# Tuning a minibinder against a DUF4440 domain

A tryptophan on one of the target's strands offers its broad indole ring to an incoming binder. The target is a DUF4440 domain-containing protein from Micromonosporaceae, and the binder has 74 residues.

Target sequence: MNVDVYELHRAFVQAELRADAGALRKLLAEDFRSIGDQGYVLDKAQWIAKFADFAYTALDSSDVEVSAYDRAAVVRYVQRSRSVWQGQAMALTSRASQIWVAQPGGWRLAGLQFSSLPDQPA

Starting binder: QSPYSLEDLSPEDRREFRRLIREAVEAIRNGDDEKLEELLEEASGNEPIYELLEGFIVFVRSFMSPGNVELLDD

Computed backbone of the complex, before any changes:
Amino acid sequence: MNVDVYELHRAFVQAELRADAGALRKLLAEDFRSIGDQGYVLDKAQWIAKFADFAYTALDSSDVEVSAYDRAAVVRYVQRSRSVWQGQAMALTSRASQIWVAQPGGWRLAGLQFSSLPDQPA
Amino acid sequence: QSPYSLEDLSPEDRREFRRLIREAVEAIRNGDDEKLEELLEEASGNEPIYELLEGFIVFVRSFMSPGNVELLDD
Repeated sequence: MNVDVYELHRAFVQAELRADAGALRKLLAEDFRSIGDQGYVLDKAQWIAKFADFAYTALDSSDVEVSAYDRAAVVRYVQRSRSVWQGQAMALTSRASQIWVAQPGGWRLAGLQFSSLPDQPA
Repeated sequence: QSPYSLEDLSPEDRREFRRLIREAVEAIRNGDDEKLEELLEEASGNEPIYELLEGFIVFVRSFMSPGNVELLDD
């Protein structure tokens, strides 16, 4: 109720879009893990470090659904991005979920999981 | 992690790199590790291409949904 989980989600998206390591450090839990659609796991430091060679140029969420609990929230959404890695531009659409937890210093993102969408018409 | 960018490649080498990453995305999508090794071996004679291809494969596998990745031209 008092926390606006949509604003947490948007703050995380903006921190990524700006490659703002300081903001990411504050938003990510110390035991944060991401899981990619190939099963690779990244911790907090690795997630932040990816922005040394990579930048989003657009990052959009759609179909955003929030499930809120007393000390946790789950955000489920579709992520569409445009990005550049070492000069190579890419576009990507993924299904995603975030797990936010309440901690003494504020809400932190503890988990981020991606899955492929089913194939779409060419 | 790659010490190079596309700007370091000649126009001919950029075309070759883009061919290789297109094939690499397909191989990653199919779980075809043998094909990925073949692509890296094919690139092994050109250090900038090899380093970029290796870094690309690592990055895409770690962060992307290969079935939905679209490589964009400049």

All structures and binding outcomes here come from computation, not experiment.

That tryptophan, Trp85, initially meets Leu52, Phe56 and Phe59 of the binder's third helix. The binder's N-terminal loop hydrogen-bonds to target Gln86, while its C-terminal tail pairs with the backbone of target Ala89 and Ala91. Each variant is built on, and compared with, the best design so far, called the template.

## Gly31His + Asn68Ser

Gly31His + Asn68Ser is predicted to boost binding. Both sit in binder loops. His31 rests against target Gln38, where glycine made no lasting contact, while Ser68, like the asparagine, only grazes the target around Leu92. The added packing may be what helps, though neither substitution is tested alone. This variant becomes the template.

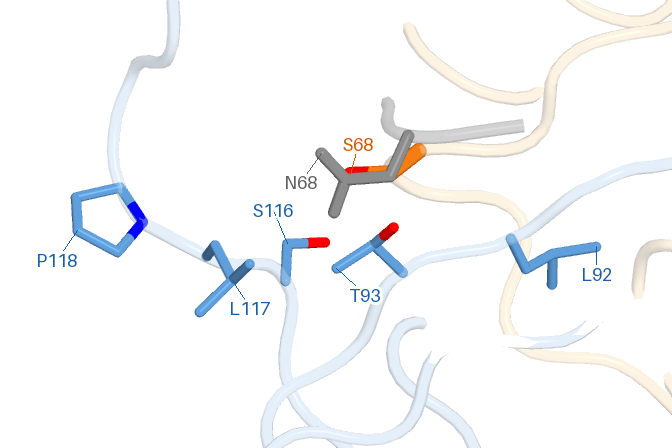
Asn68Ser near target Leu92, Thr93 and Leu117, with the old side chain gray, the new one orange and target residues blue. Throughout, dashed lines are the polar contacts of just the one model drawn; the text counts only contacts that most of the models share.

## Tyr4Trp + Ser68His + Val69Ile

The calculation disfavors Tyr4Trp + Ser68His + Val69Ile. Trp4 gains a backbone hydrogen bond to target Gln86, and His68 reaches target Ser116 and Leu117. In the tail, however, Ile69 keeps only target Met90 of the Met90 and Leu92 pair that valine touched. That loss may outweigh the gains, and the template stays.

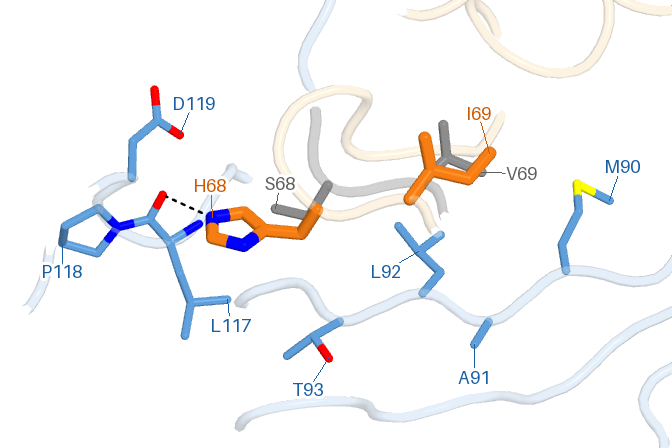
Ser68His and Val69Ile beside target Met90, Leu92 and Leu117.

## Ser2Gly + Arg61Met

Ser2Gly + Arg61Met is expected to be a much weaker binder. Gly2 gives up serine's contact with target Trp85. On the third helix, Met61 lies against target Gln38 and Tyr40, but its thioether does not replace arginine's hydrogen bond to Tyr40. Either loss could be responsible.

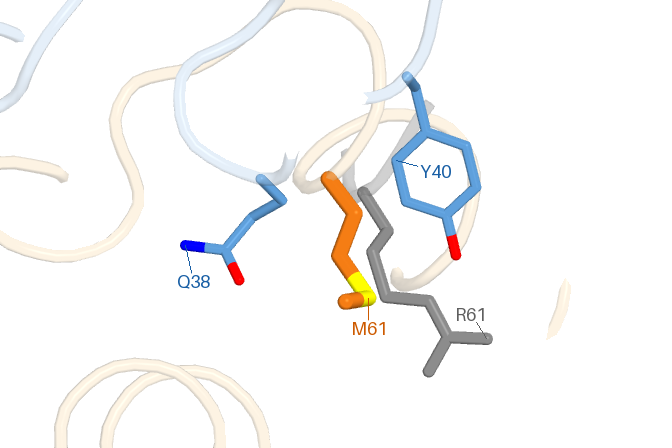
Arg61Met beside target Gln38 and Tyr40.

## His31Thr + Phe59Leu + Ser65Ala

His31Thr + Phe59Leu + Ser65Ala is predicted to diminish binding. Each side chain shrinks and surrenders something. Thr31 scarcely reaches target Gln38, and Leu59 keeps target Phe54 and Trp85 but loses Lys50. Ala65, in the loop after the third helix, lacks serine's hydroxyl and loses both the hydrogen bond to the target's Asp37 backbone and the contact with Phe114.

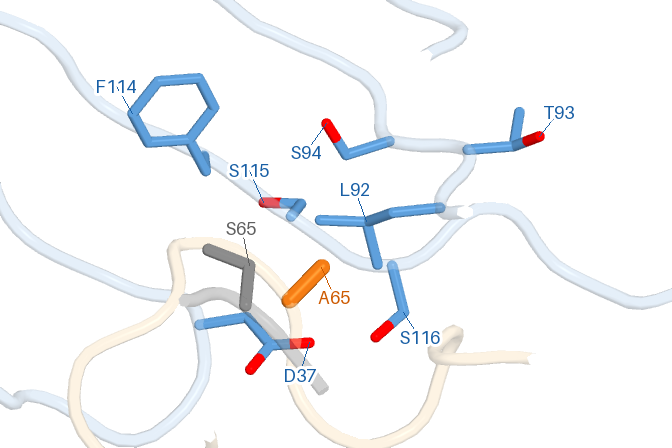
Ser65Ala near target Asp37 and Phe114.

## Arg18His + Ile28Val

With Arg18His + Ile28Val, both on the first helix, the design is expected to bind more weakly. His18 hydrogen-bonds to target Gln88, which arginine only brushed, but Val28 loses the backbone hydrogen bond that Ile28 made to target Gln38. Binder Leu52 also slips off target Trp85, suggesting a shift in how the helices sit.

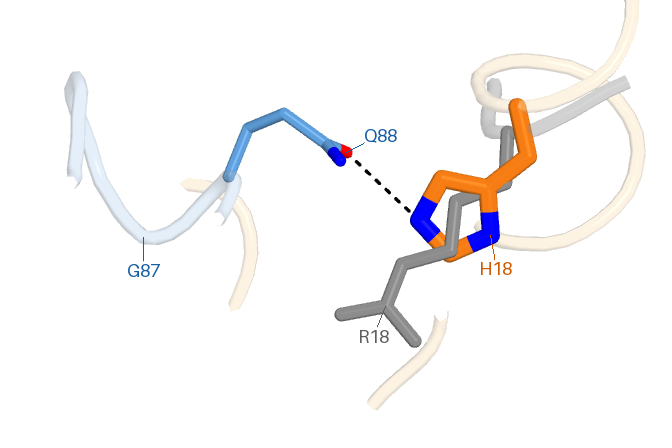
Arg18His next to target Gly87 and Gln88.

## Leu72Glu

Leu72Glu alone is strongly disfavored by the calculation. This tail residue keeps its backbone hydrogen bonds to target Gln88 and Ala89, and the glutamate adds a salt bridge to target Arg82. It loses leucine's packing on target Met90 and Ala91, though. An exposed ion pair is apparently poor compensation for a nonpolar side chain covering the strand.

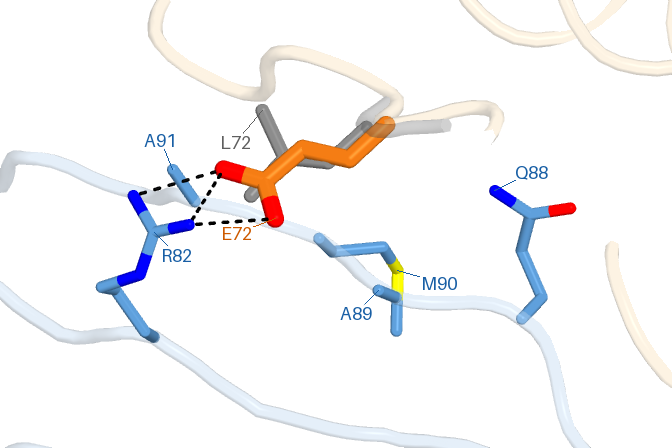
Leu72Glu with target Arg82, Ala89, Met90 and Ala91.

## Leu6Ile + Arg18Gln + Leu72Trp

Predicted binding drops sharply with Leu6Ile + Arg18Gln + Leu72Trp. Trp72 keeps leucine's contacts and adds target Arg82, and Gln18 hydrogen-bonds to target Gln88. But Ile6 loses the backbone pairing with target Gln86, and binder Gln1 leaves target Asp53. A loosened N-terminal loop is a plausible cause, although the bulky tryptophan may contribute.

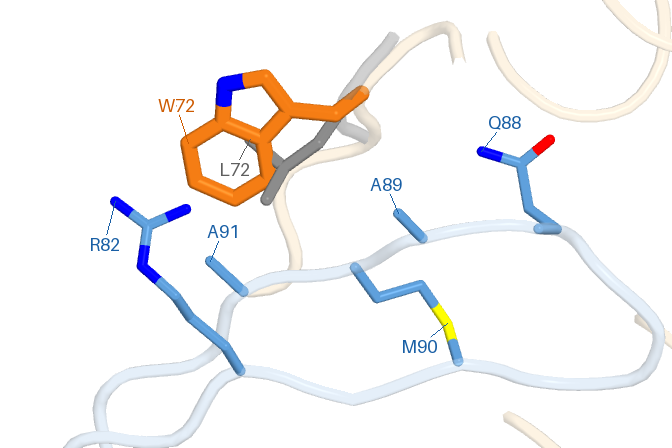
Leu72Trp against target Arg82, Ala89, Met90 and Ala91.

## Tyr4Asn + Arg18Tyr

Tyr4Asn + Arg18Tyr is disfavored by the calculation. Old and new side chains alike only skim the target, position 4 at Gln86 and position 18 at Gln88, so direct contacts explain little. The effect may be indirect, since binder Gln1 and Leu52 lose target Asp53 and Trp85, respectively.

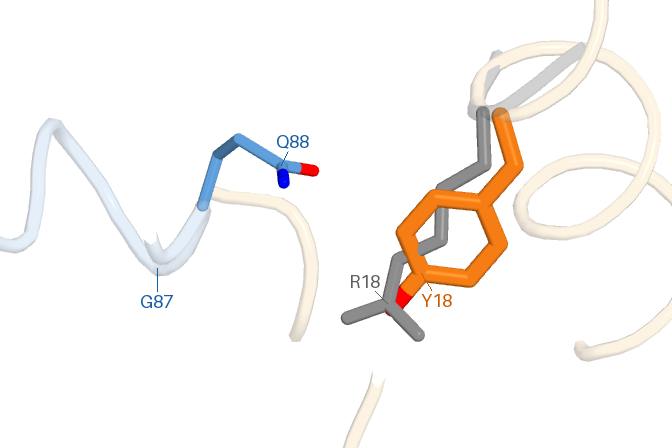
Arg18Tyr near target Gly87 and Gln88.

## Phe59Tyr + Ser62Tyr + Ser65Ile

Phe59Tyr + Ser62Tyr + Ser65Ile is predicted to diminish binding greatly. Tyr62 packs against target Tyr40, which serine hardly reached, but Tyr59 loses target Lys50. Ile65 still touches target Asp37 and Phe114, yet has no hydroxyl for the Asp37 backbone. Extra bulk does not seem to replace those interactions.

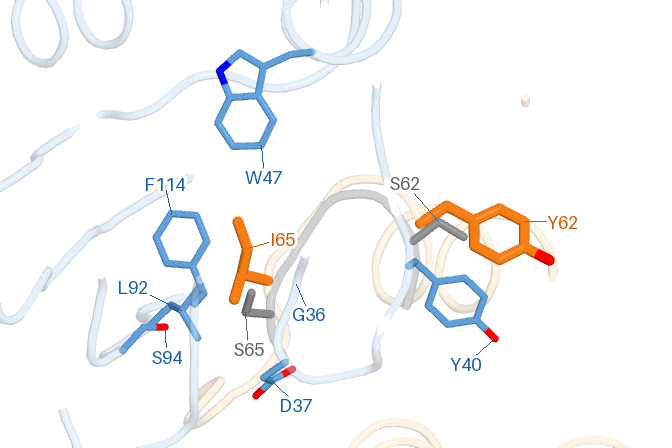
Ser65Ile and Ser62Tyr near target Asp37, Tyr40 and Phe114.

## Phe59Trp + Leu71Ala

A far weaker binder is expected from Phe59Trp + Leu71Ala. The larger ring at 59 reaches target Met90 but loses Lys50, as leucine and tyrosine did, while Ala71 in the tail withdraws from Met90. Binder Ser65 also loses its bond to the target's Asp37 backbone. Phenylalanine may fit this spot best, though it is never replaced alone.

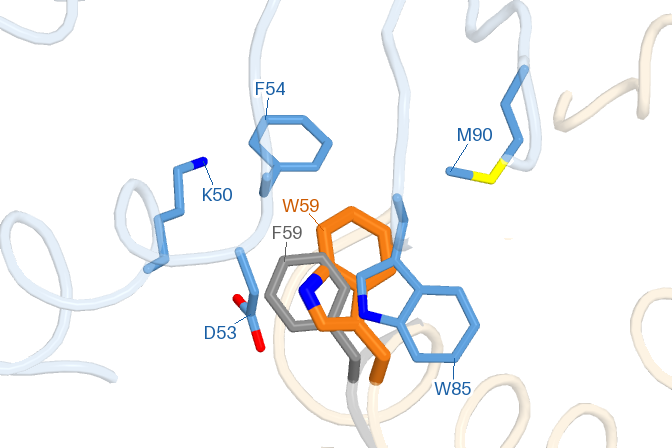
Phe59Trp among target Lys50, Phe54, Trp85 and Met90.

## Ser5Asn + Phe63Tyr + Pro66Gln

The calculation goes against Ser5Asn + Phe63Tyr + Pro66Gln. Tyr63, on the third helix, keeps target Lys50 but leaves Leu42, a nonpolar neighbor that may suit a plain phenyl ring better. Gln66 loses proline's packing on target Gln38. Asn5 stays peripheral, but the adjacent Leu6 loses its backbone pairing with target Gln86.

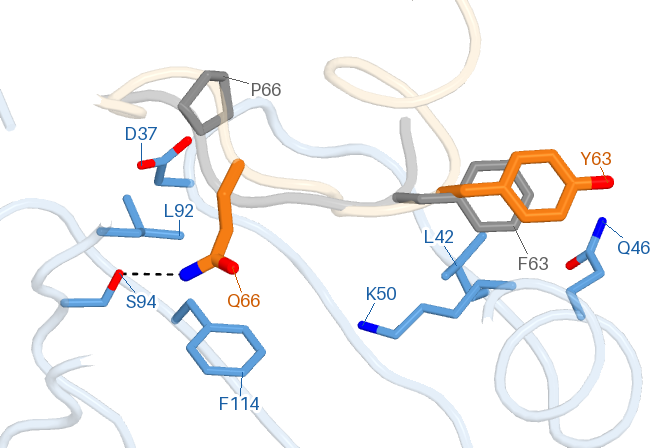
Phe63Tyr and Pro66Gln near target Asp37, Leu42 and Lys50.

## Ser62Asp + Leu71Phe

Ser62Asp + Leu71Phe is expected to be a weaker binder. Asp62, like serine, makes little contact, and Phe71 adds target Gln88 to leucine's contact with Met90. The cost may lie nearby, where binder Met64 loses target Phe54 and Leu92, and binder Phe59 loses target Lys50.

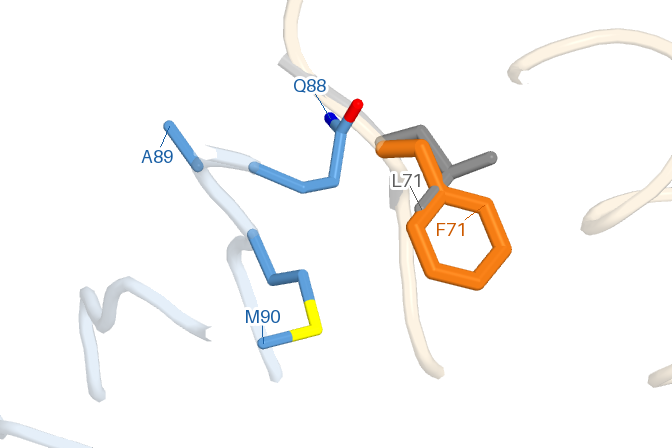
Leu71Phe beside target Gln88, Ala89 and Met90.

## Tyr4Glu + Glu70Asp

Tyr4Glu + Glu70Asp lowers predicted binding. Glu4 remains marginal at target Gln86, and Asp70 keeps the backbone pairing with target Ala91, so neither site offers an explanation. Elsewhere, binder Gln1 leaves target Asp53, and binder Ser65 trades its bond to the target's Asp37 backbone for one to Ser94.

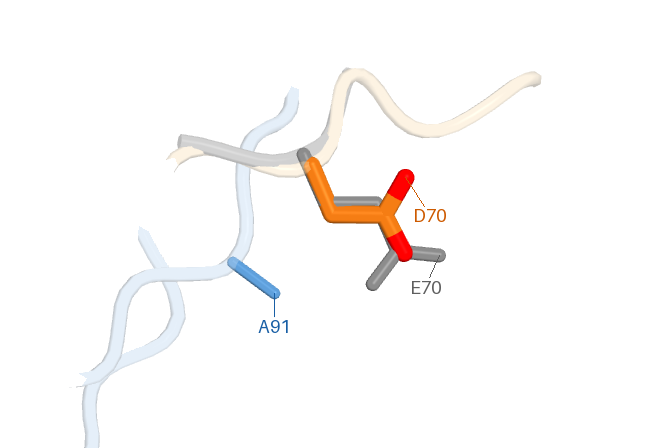
Glu70Asp opposite target Ala91.

## Val69Leu

Val69Leu is favored by the calculation and becomes the template. Leucine lies on target Met90 and Leu92, just as valine did, so no new contact accounts for the gain. Its longer side chain, branching farther from the backbone, may fit this greasy surface more closely than valine or isoleucine.

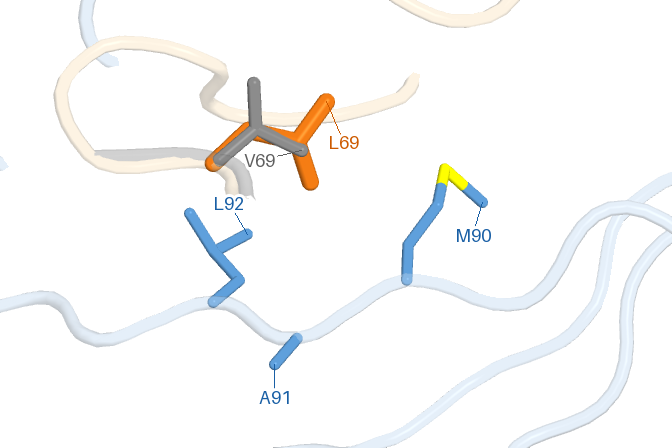
Val69Leu over target Met90, Ala91 and Leu92.

## Arg61Lys + Ser65Pro + Leu72Glu

Arg61Lys + Ser65Pro + Leu72Glu is predicted to diminish binding severely. Lys61 keeps the charge and the packing on target Tyr40 but not the hydrogen bond. Pro65 reaches target Leu92 but loses Phe114 and the bond to the Asp37 backbone. Glu72 again pairs with target Arg82 and loses Ala91, so all three could contribute.

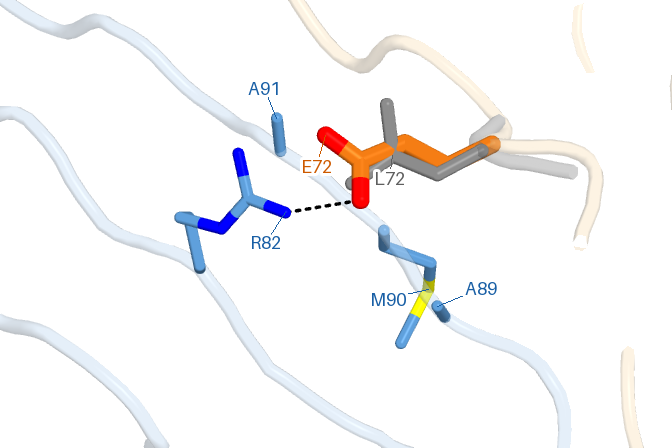
Leu72Glu near target Arg82, Met90 and Ala91.

## Gln1Ser + Leu71Val + Asp74Asn

Gln1Ser + Leu71Val + Asp74Asn is expected to be a stronger binder and becomes the template. Ser1 hydrogen-bonds to target Asp53, against which glutamine packed. Where aspartate had no stable contact, Asn74 bonds to the target backbone at Gly87 and Ala89, plausibly because an amide can donate hydrogen bonds. Val71 retreats from target Met90, but binder Phe56 now reaches it, and binder Phe17 meets target Gln88. The credit cannot be divided among the three.

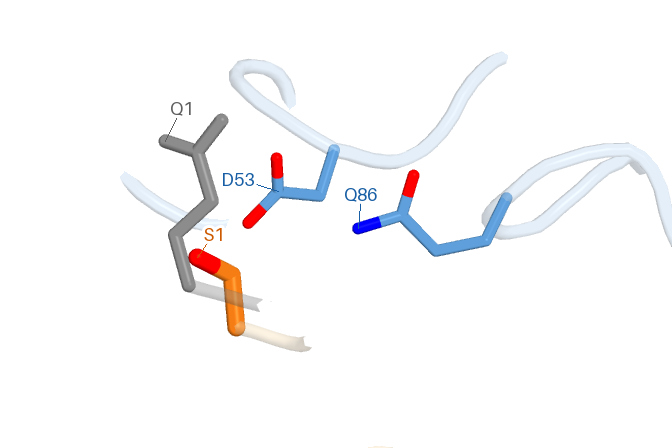
Gln1Ser near target Asp53 and Gln86.

## Phe17Asp + Asn74Thr

The calculation disfavors Phe17Asp + Asn74Thr. On the first helix, Asp17 gives up the ring's packing on target Gln88, while Thr74 loses asparagine's hydrogen bonds to the target backbone at Gly87 and Ala89. Both probably loosen the hold on this stretch of the target.

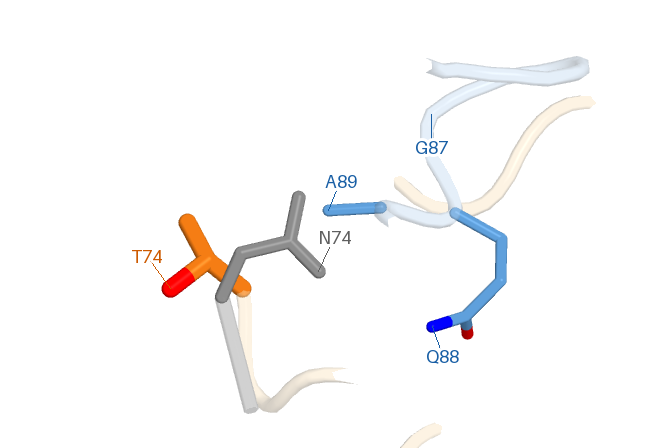
Asn74Thr beside target Gly87, Gln88 and Ala89.

## Ser65Pro

Ser65Pro on its own is expected to be a far weaker binder. Proline touches more of the target than serine, adding Leu92, Ser94, Ser115 and Ser116, but cannot donate a hydrogen bond to the Asp37 backbone. Binder Gly67 loses its bond to target Asp37 too. Since alanine and isoleucine also forfeit serine's bond, polar anchoring seems to matter more here than contact area.

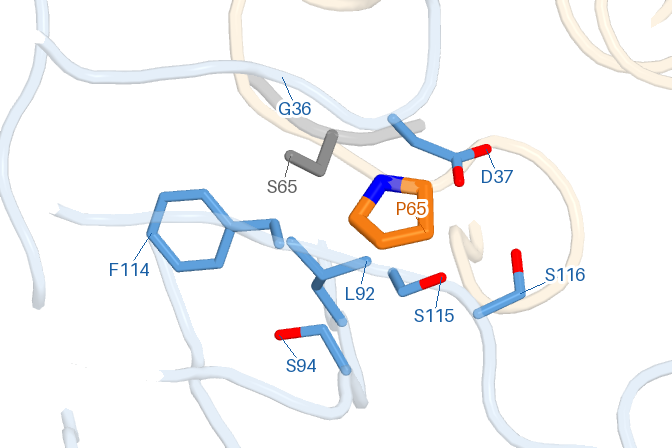
Ser65Pro among target Asp37, Leu92, Ser94 and Phe114.

## The resulting design

The best design carries Gln1Ser + Gly31His + Asn68Ser + Val69Leu + Leu71Val + Asp74Asn. It is expected to be a much stronger binder than the starting sequence, and its interface is modelled with confidence.

Final binder: SSPYSLEDLSPEDRREFRRLIREAVEAIRNHDDEKLEELLEEASGNEPIYELLEGFIVFVRSFMSPGSLEVLDN

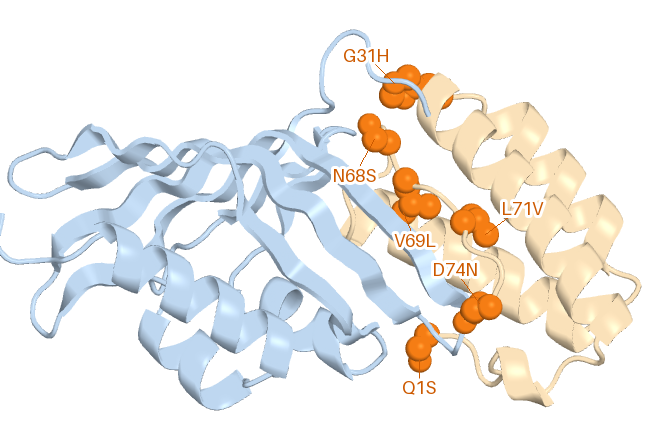
The final complex, with the target pale blue, the binder pale orange and side chains that differ from the start as orange spheres.

## What this target wants

The predictions favor a hydrophobic face on the third helix, with binder Leu52, Phe56 and Phe59 around target Trp85, and binder Phe63 against target Leu42 and Lys50. In the tail, they favor leucines at 69 and 72 over target Met90, alongside backbone pairing with target Ala89 and Ala91.

Polar anchors surround this packing. Binder Ser65 holds the target's Asp37 backbone, and binder Arg61 bonds to target Tyr40. At the chain ends, binder Ser1, Leu6 and Asn74 hydrogen-bond to target Asp53, Gln86 and the Gly87 and Ala89 backbone, respectively. The evidence is most direct for positions 65, 69 and 72, each changed alone.

The calculations argue against glutamate at 72, even with its salt bridge, and against nonpolar side chains at 65, especially proline. More tentatively, they discourage replacing Phe59 or Arg61. Added contacts seldom help predicted binding when an existing anchor is given up.